Fitting a minibinder to a fish C-type lectin domain

A protein surface that mixes oily side chains with charges and exposed backbone poses an awkward chemical problem: a binder has to bury the nonpolar parts while leaving polar groups with either water or a partner. Here the surface belongs to a C-type lectin domain-containing protein from Percomorphaceae, and the binder is a helical miniprotein of 88 residues. All structures and effects described are computed, by comparing predicted complexes, and none is measured.

Target sequence: QCSRCLPGWKEHASRCFFLSSVDKTWENARINCLDHKGDLAVVHNAEDQAFLTNMTFQFKKANPAWIGLQDLVKEGNFFWVNGDKLKLDVRFWRPGEPNNSVATWDTDQAGQDCVSMVPPDVVGPEGWMNNWDDISCTGKRHYICE

Starting binder: GKEEIIEKLKKAKKMLKKLMKENGDEEAKIKLFQRMFDWMIDSVENGKPSNQDLILMIFFLQFVVDNLDGDEELKALLKEIIEDIRNQ

Co-folded model of the target and the binder:
Amino acid sequence: QCSRCLPGWKEHASRCFFLSSVDKTWENARINCLDHKGDLAVVHNAEDQAFLTNMTFQFKKANPAWIGLQDLVKEGNFFWVNGDKLKLDVRFWRPGEPNNSVATWDTDQAGQDCVSMVPPDVVGPEGWMNNWDDISCTGKRHYICE
Amino acid sequence: GKEEIIEKLKKAKKMLKKLMKENGDEEAKIKLFQRMFDWMIDSVENGKPSNQDLILMIFFLQFVVDNLDGDEELKALLKEIIEDIRNQ
Repeated sequence: QCSRCLPGWKEHASRCFFLSSVDKTWENARINCLDHKGDLAVVHNAEDQAFLTNMTFQFKKANPAWIGLQDLVKEGNFFWVNGDKLKLDVRFWRPGEPNNSVATWDTDQAGQDCVSMVPPDVVGPEGWMNNWDDISCTGKRHYICE
Repeated sequence: GKEEIIEKLKKAKKMLKKLMKENGDEEAKIKLFQRMFDWMIDSVENGKPSNQDLILMIFFLQFVVDNLDGDEELKALLKEIIEDIRNQ
């Protein structure tokens, strides 16, 4: 898409990416990305995931960062901000995520779950690539625009 | 070849450990990086890294290169390893 990314944006696969230096809720992070004529980042494949993991993790300090994946419409049904449904073969969840447990007495899944990449806390390659965490969309985290 | 990649990975593993200890990095972080190198060495030695494994190796090594401040010898070694892996 762009061989000349704006200052502060990094090129990967003909796309441009920006890691924020501030924390926002998922919705406010998305608004900031839209204001820059983009949106929250979408992961299409393992190469995207590896690149974004490298971008998010810093040697001295790593901060969780929002990506453009959420299940706001229906709990457990994750969609990217571009409208695509989460693919079966492009999933990089931390072990045990997403937590799909639903209390049998509570049919209203009102929890707003949005997805962020989190620093690895497990040994080996699984923690480096498998770093998605679903969490309340009202939490404040860094974010990645595309 | 394969044996040269393994020897370079072992050398880089030692060099990185020394550098991280000198910089005062946390032991848990040092162990994580050491275990990543162990995983790469084992994968190359035992013969059948998947394409996704190769992608992870290259991106992890590039992450280390991008985050080193100084130590041009280690950077050059890591870049050699990346190229050797790409040519597998």

The starting binder has no reliably predicted position on the target. Each mutant is made from, and judged against, the best design so far, which I call the incumbent.

The first mutant, F59I, on the binder's third helix, weakens the modelled interaction. A flat aromatic ring gives way to a shorter, branched side chain, but neither version docks convincingly, so there are no contacts to explain the loss.

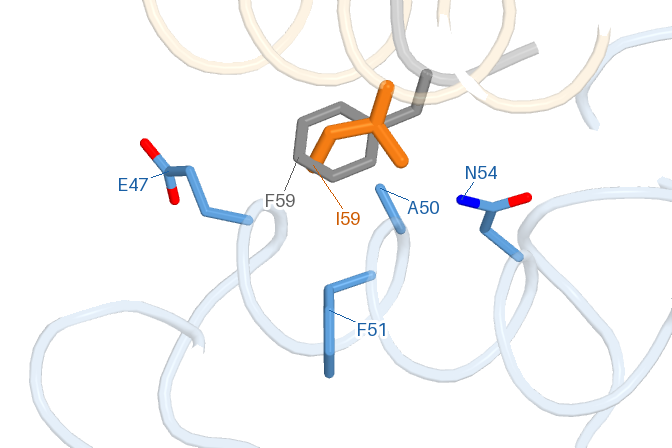
F59I beside target Glu47, Ala50, Phe51 and Asn54, with the old side chain gray, the new one orange and the target's residues blue. Dashes in these pictures mark polar contacts in a single prediction; the text counts only contacts that most of the models share.

With L56Y, on the same helix, the modelled interaction is also weaker. Tyrosine adds bulk and a hydroxyl, but the binder's placement stays uncertain and the cause cannot be read from it.

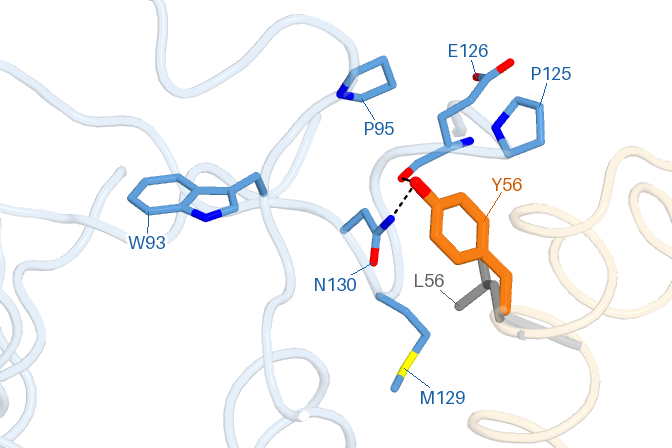
L56Y, with the old binder laid onto the new pose, near target Trp93, Pro125 and Met129.

F59L gives a weaker modelled interaction too. Leucine keeps the position nonpolar without the ring, and again no dependable complex emerges. The starting design remains the incumbent.

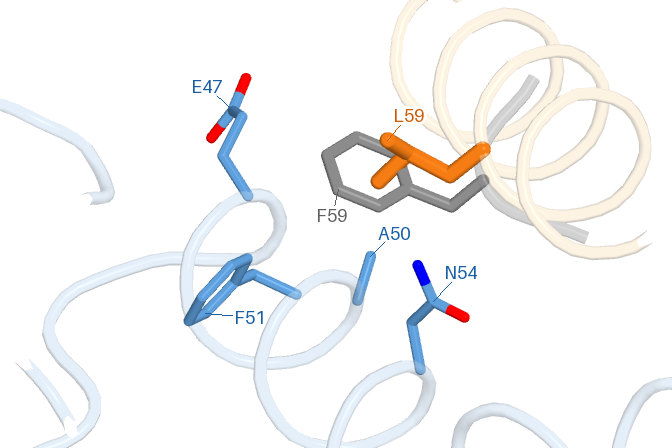
F59L with target Glu47, Ala50, Phe51 and Asn54.

N67E, farther along the third helix, strengthens the modelled interaction and is carried forward. The binder now takes up a credible position, with Glu67 against the target's Phe59. The new charge has no evident salt bridge partner. Glutamate suits a helix better than asparagine, so the gain may come partly from steadying the binder itself.

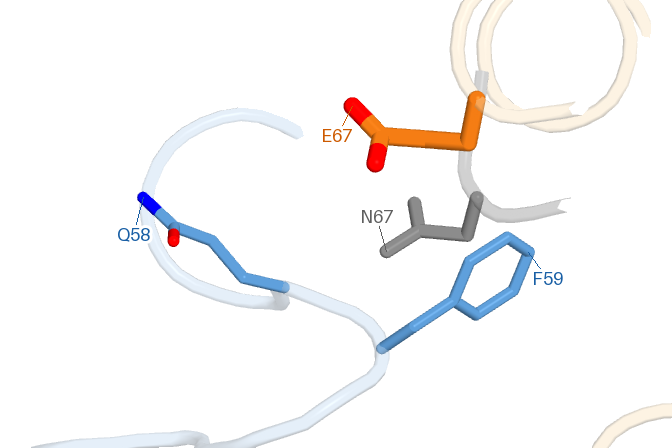
N67E with target Gln58 and Phe59.

Q52I makes the modelled interaction weaker. In the incumbent, Gln52 of the third helix rests against target Met129. Isoleucine might seem a natural neighbor for methionine, but this mutant no longer docks reliably, and the swap is dropped.

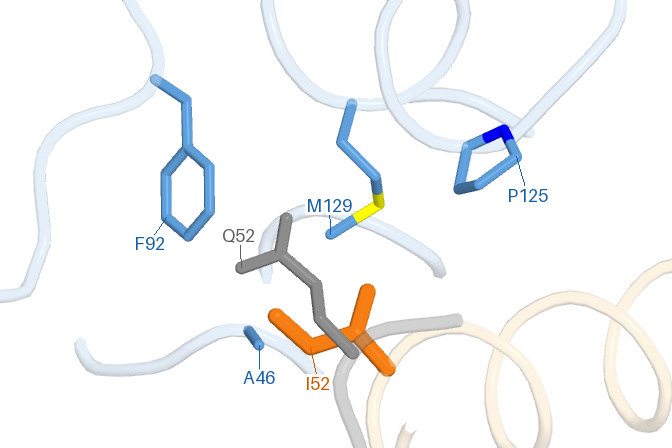
Q52I with target Ala46, Phe92, Pro125 and Met129.

Made in this incumbent, F59L leaves the modelled interaction far weaker. The binder's Phe59 lies among target His12, Glu47, Ala50 and Phe51, with a backbone hydrogen bond to Asn54. With leucine, the whole placement becomes uncertain. I infer that the broad ring fills this spot in a way that smaller aliphatic side chains cannot, which also fits the earlier swaps here.

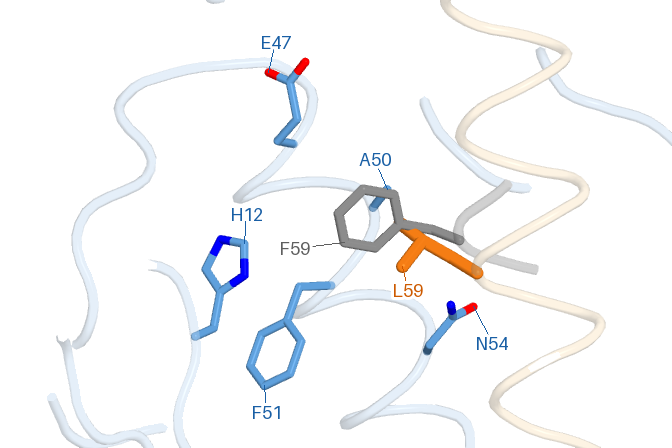
F59L among target His12, Glu47, Ala50, Phe51 and Asn54.

On the second helix, L32F weakens the modelled interaction. Leu32 only grazes target Val123 and Trp128, so there might appear to be room for a ring. Yet the mutant loses its defined position, leaving no contacts from which to tell why.

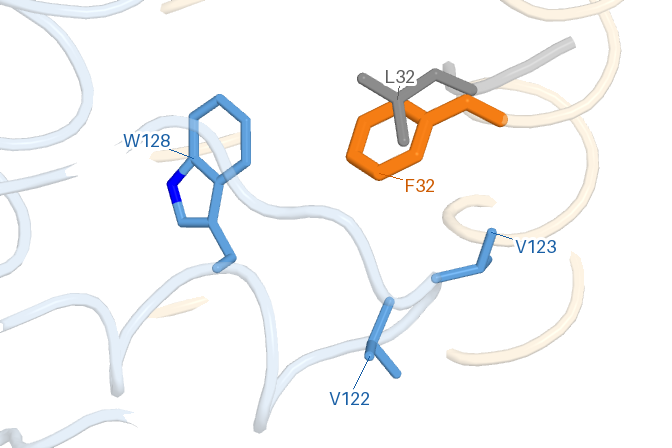
L32F near target Val122, Val123 and Trp128.

K29F, about a turn earlier on that helix, makes the modelled interaction far stronger and joins N67E in the incumbent. Lys29 lay against target Phe59 and hydrogen-bonded to its backbone. Phe29 instead meets target Phe57 and Lys60, whose ring and long hydrocarbon stem both suit an aromatic neighbor. Elsewhere the binder's Asp25 gains a salt bridge to Lys60, its Arg35 a hydrogen bond to the backbone of target Asp121, and its Trp39 a contact with target Val123. The benefit probably reflects this wider reseating, and perhaps the removal of a positive charge near Lys60.

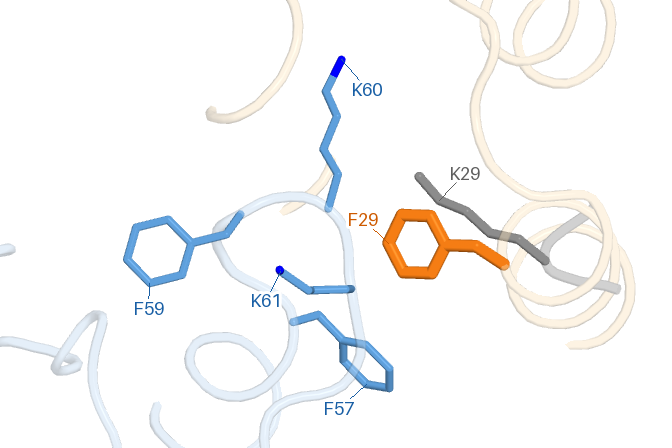
K29F with target Phe57, Phe59, Lys60 and Lys61.

When L32F is made in this background, the modelled interaction gets weaker. Leu32 now sits among target Phe57, Asp121 and Trp128. The ring keeps the latter two but trades Phe57 for Pro120, and the binder's Arg35 loses its hydrogen bond to Asp121. The bulkier side chain seems to disturb the local fit.

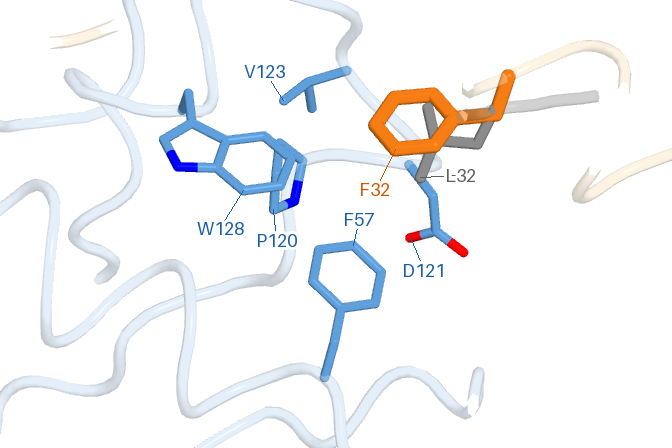
L32F with target Phe57, Pro120, Asp121, Val123 and Trp128.

L32E leaves the modelled interaction essentially unchanged. Glutamate abandons leucine's partners for target Val122 and Val123, hydrogen-bonding to the Val123 backbone. The binder's Phe33 gains Val123, and its Met36 gains target Gly124 and Pro125. Against that, Phe29 loses Phe57, Trp39 loses Val123, and the Arg35 hydrogen bond goes. Gains and losses apparently cancel, and Leu32 stays.

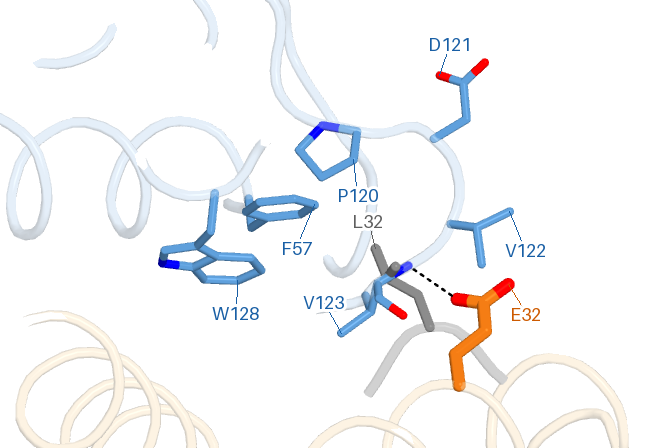
L32E with target Phe57, Asp121, Val122, Val123 and Trp128.

Back on the third helix, F60L weakens the modelled interaction sharply. The binder's Phe60 contacts target Trp128, and with leucine in its place no trustworthy complex is predicted. This pairing of aromatic side chains probably helps hold the binder in position.

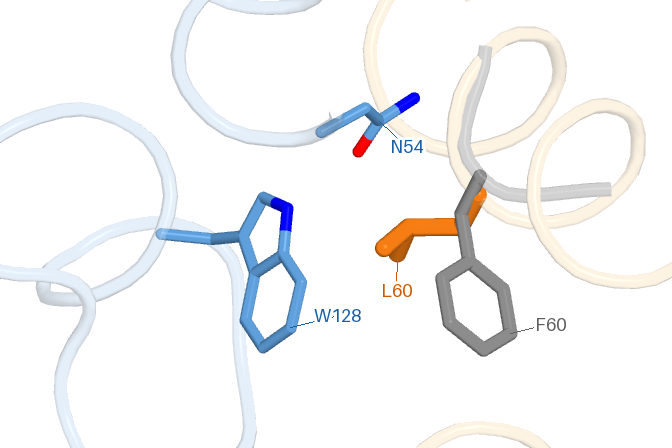
F60L with target Asn54 and Trp128.

F29Y makes no appreciable difference to the modelled interaction. Tyrosine keeps the contact with target Lys60 and gives up the one with Phe57, suggesting that a ring beside the lysine is the more important feature. The incumbent keeps Phe29.

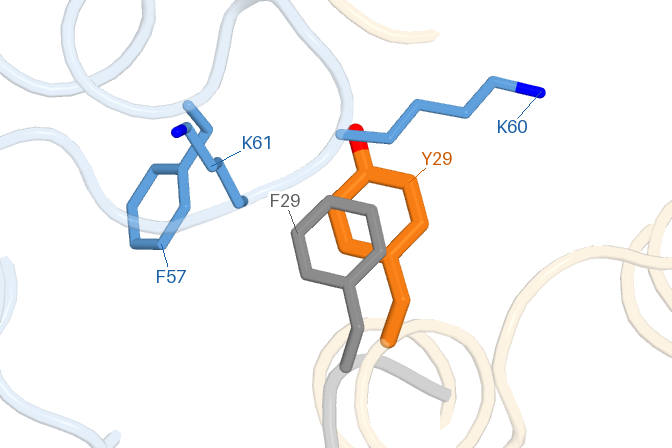
F29Y with target Phe57, Lys60 and Lys61.

With M20W, on the first helix, the modelled interaction grows stronger. Met20 had no consistent contact with the target, whereas Trp20 reaches target Lys60, and the binder's Asp25 now nestles against that lysine as well. An indole can cover a lysine's stem and interact favorably with its charge, which plausibly accounts for the gain. The swap is kept.

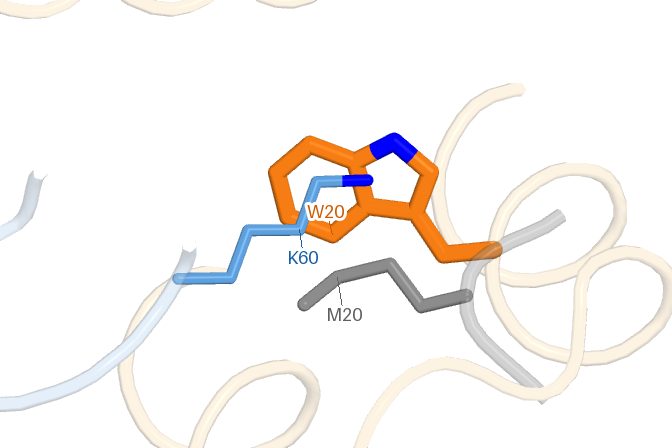
M20W with target Lys60.

Q52I, made in the incumbent carrying N67E+K29F+M20W, strengthens the modelled interaction and is retained. Glutamine's contact with target Met129 becomes only a light brush of isoleucine against Ala46, Pro125 and Met129, which hardly explains the gain. Since the same swap hurt earlier, its value evidently depends on the rest of the binder.

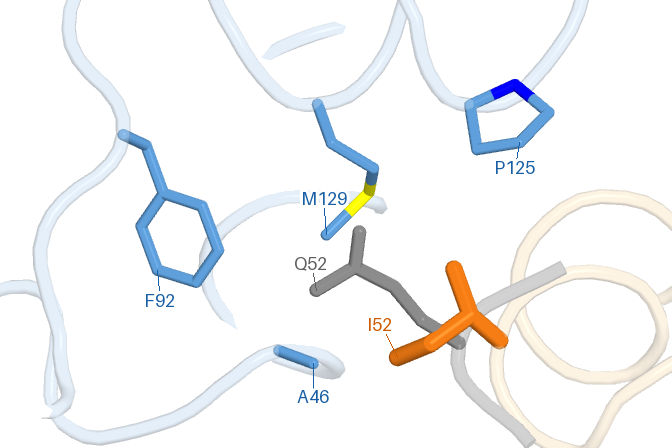
Q52I near target Ala46, Phe92, Pro125 and Met129.

The modelled interaction becomes much weaker with L32S. Serine leaves target Phe57, Asp121 and Trp128 for Val122 and Val123, much as glutamate did, but without the backbone hydrogen bond. The binder's Phe29 and Phe33 both lose Phe57, and Arg35 loses its bond to Asp121. New contacts from binder Met36 to Gly124 and Pro125, and from binder Phe63 to Trp128, do not compensate. Serine seems too small either to fill leucine's place or to anchor the alternative arrangement.

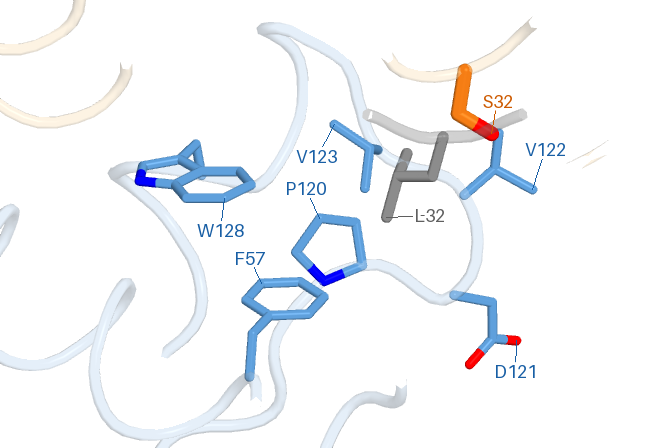
L32S with target Phe57, Asp121, Val122, Val123 and Trp128.

L32H also produces a far weaker modelled interaction. Histidine touches the same target residues as leucine, but the binder's Phe29 loses Phe57, its Phe63 loses target Gln58, and the Arg35 hydrogen bond disappears. A rigid, polar ring between Phe57 and Trp128 may be costly to bury and may push its neighbors out of place.

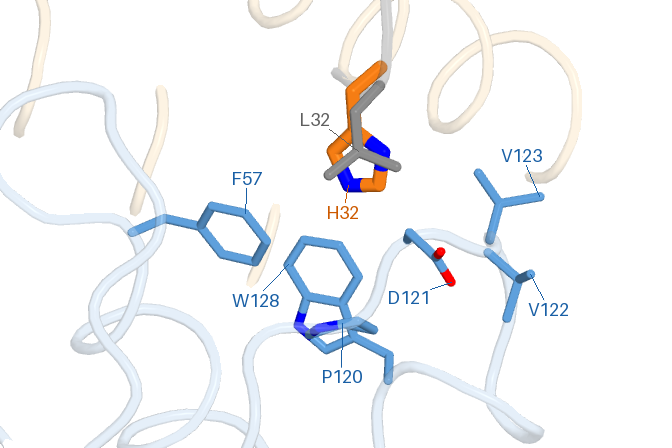
L32H with target Phe57, Pro120, Asp121 and Trp128.

L56F greatly weakens the modelled interaction. Both side chains contact target Gly124, Pro125 and Trp128. With the ring, however, the binder's Leu32 loses Trp128 and its Phe63 loses Gln58, while Arg35 picks up target Val123. The extra bulk probably props the binder away from the surface, a reading consistent with the earlier tyrosine result.

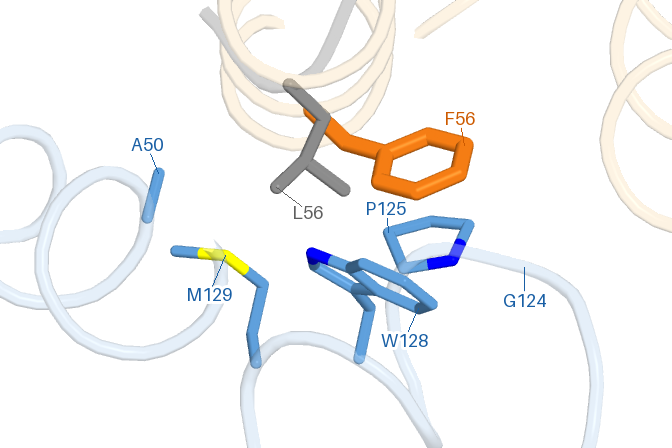
L56F with target Ala50, Gly124, Pro125, Trp128 and Met129.

The best design overall carries M20W+K29F+Q52I+N67E. Its modelled interaction is far stronger than that of the starting binder, and its interface is predicted with confidence.

Final binder: GKEEIIEKLKKAKKMLKKLWKENGDEEAFIKLFQRMFDWMIDSVENGKPSNIDLILMIFFLQFVVDELDGDEELKALLKEIIEDIRNQ

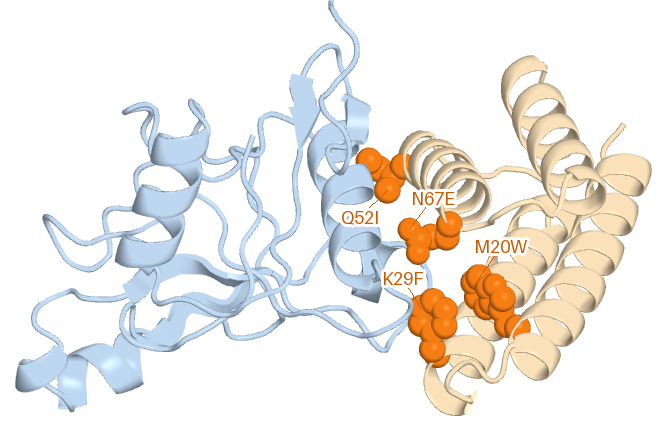
The final complex, with the target pale blue, the binder pale orange and the side chains that differ from the start as orange spheres.

The predictions favor a largely nonpolar binder face that spans the target's helix from Ala46 to Phe57 and its stretch from Asp121 to Trp128. On the binder, they favor phenylalanine at position 59, against target His12, Glu47, Ala50 and Phe51, and at position 60, against Trp128. Target Lys60 is best served by aromatic side chains at binder positions 20 and 29, with Asp25 supplying the opposite charge. Binder positions 32 and 56, both beside Trp128, favor leucine, although glutamate at 32 does about as well through different contacts.

The binder's Phe33, Met36, Trp39, Ile55 and Phe63 complete the nonpolar face, and Arg35 bonds to the target's backbone, though none of these is tested by a swap. Glu67 and Ile52 each help when introduced, but neither makes a firm contact in the final model. The predictions argue against shrinking the binder's rings at 59 and 60, putting rings at 32 or 56, placing serine at 32, or leaving a lysine at 29.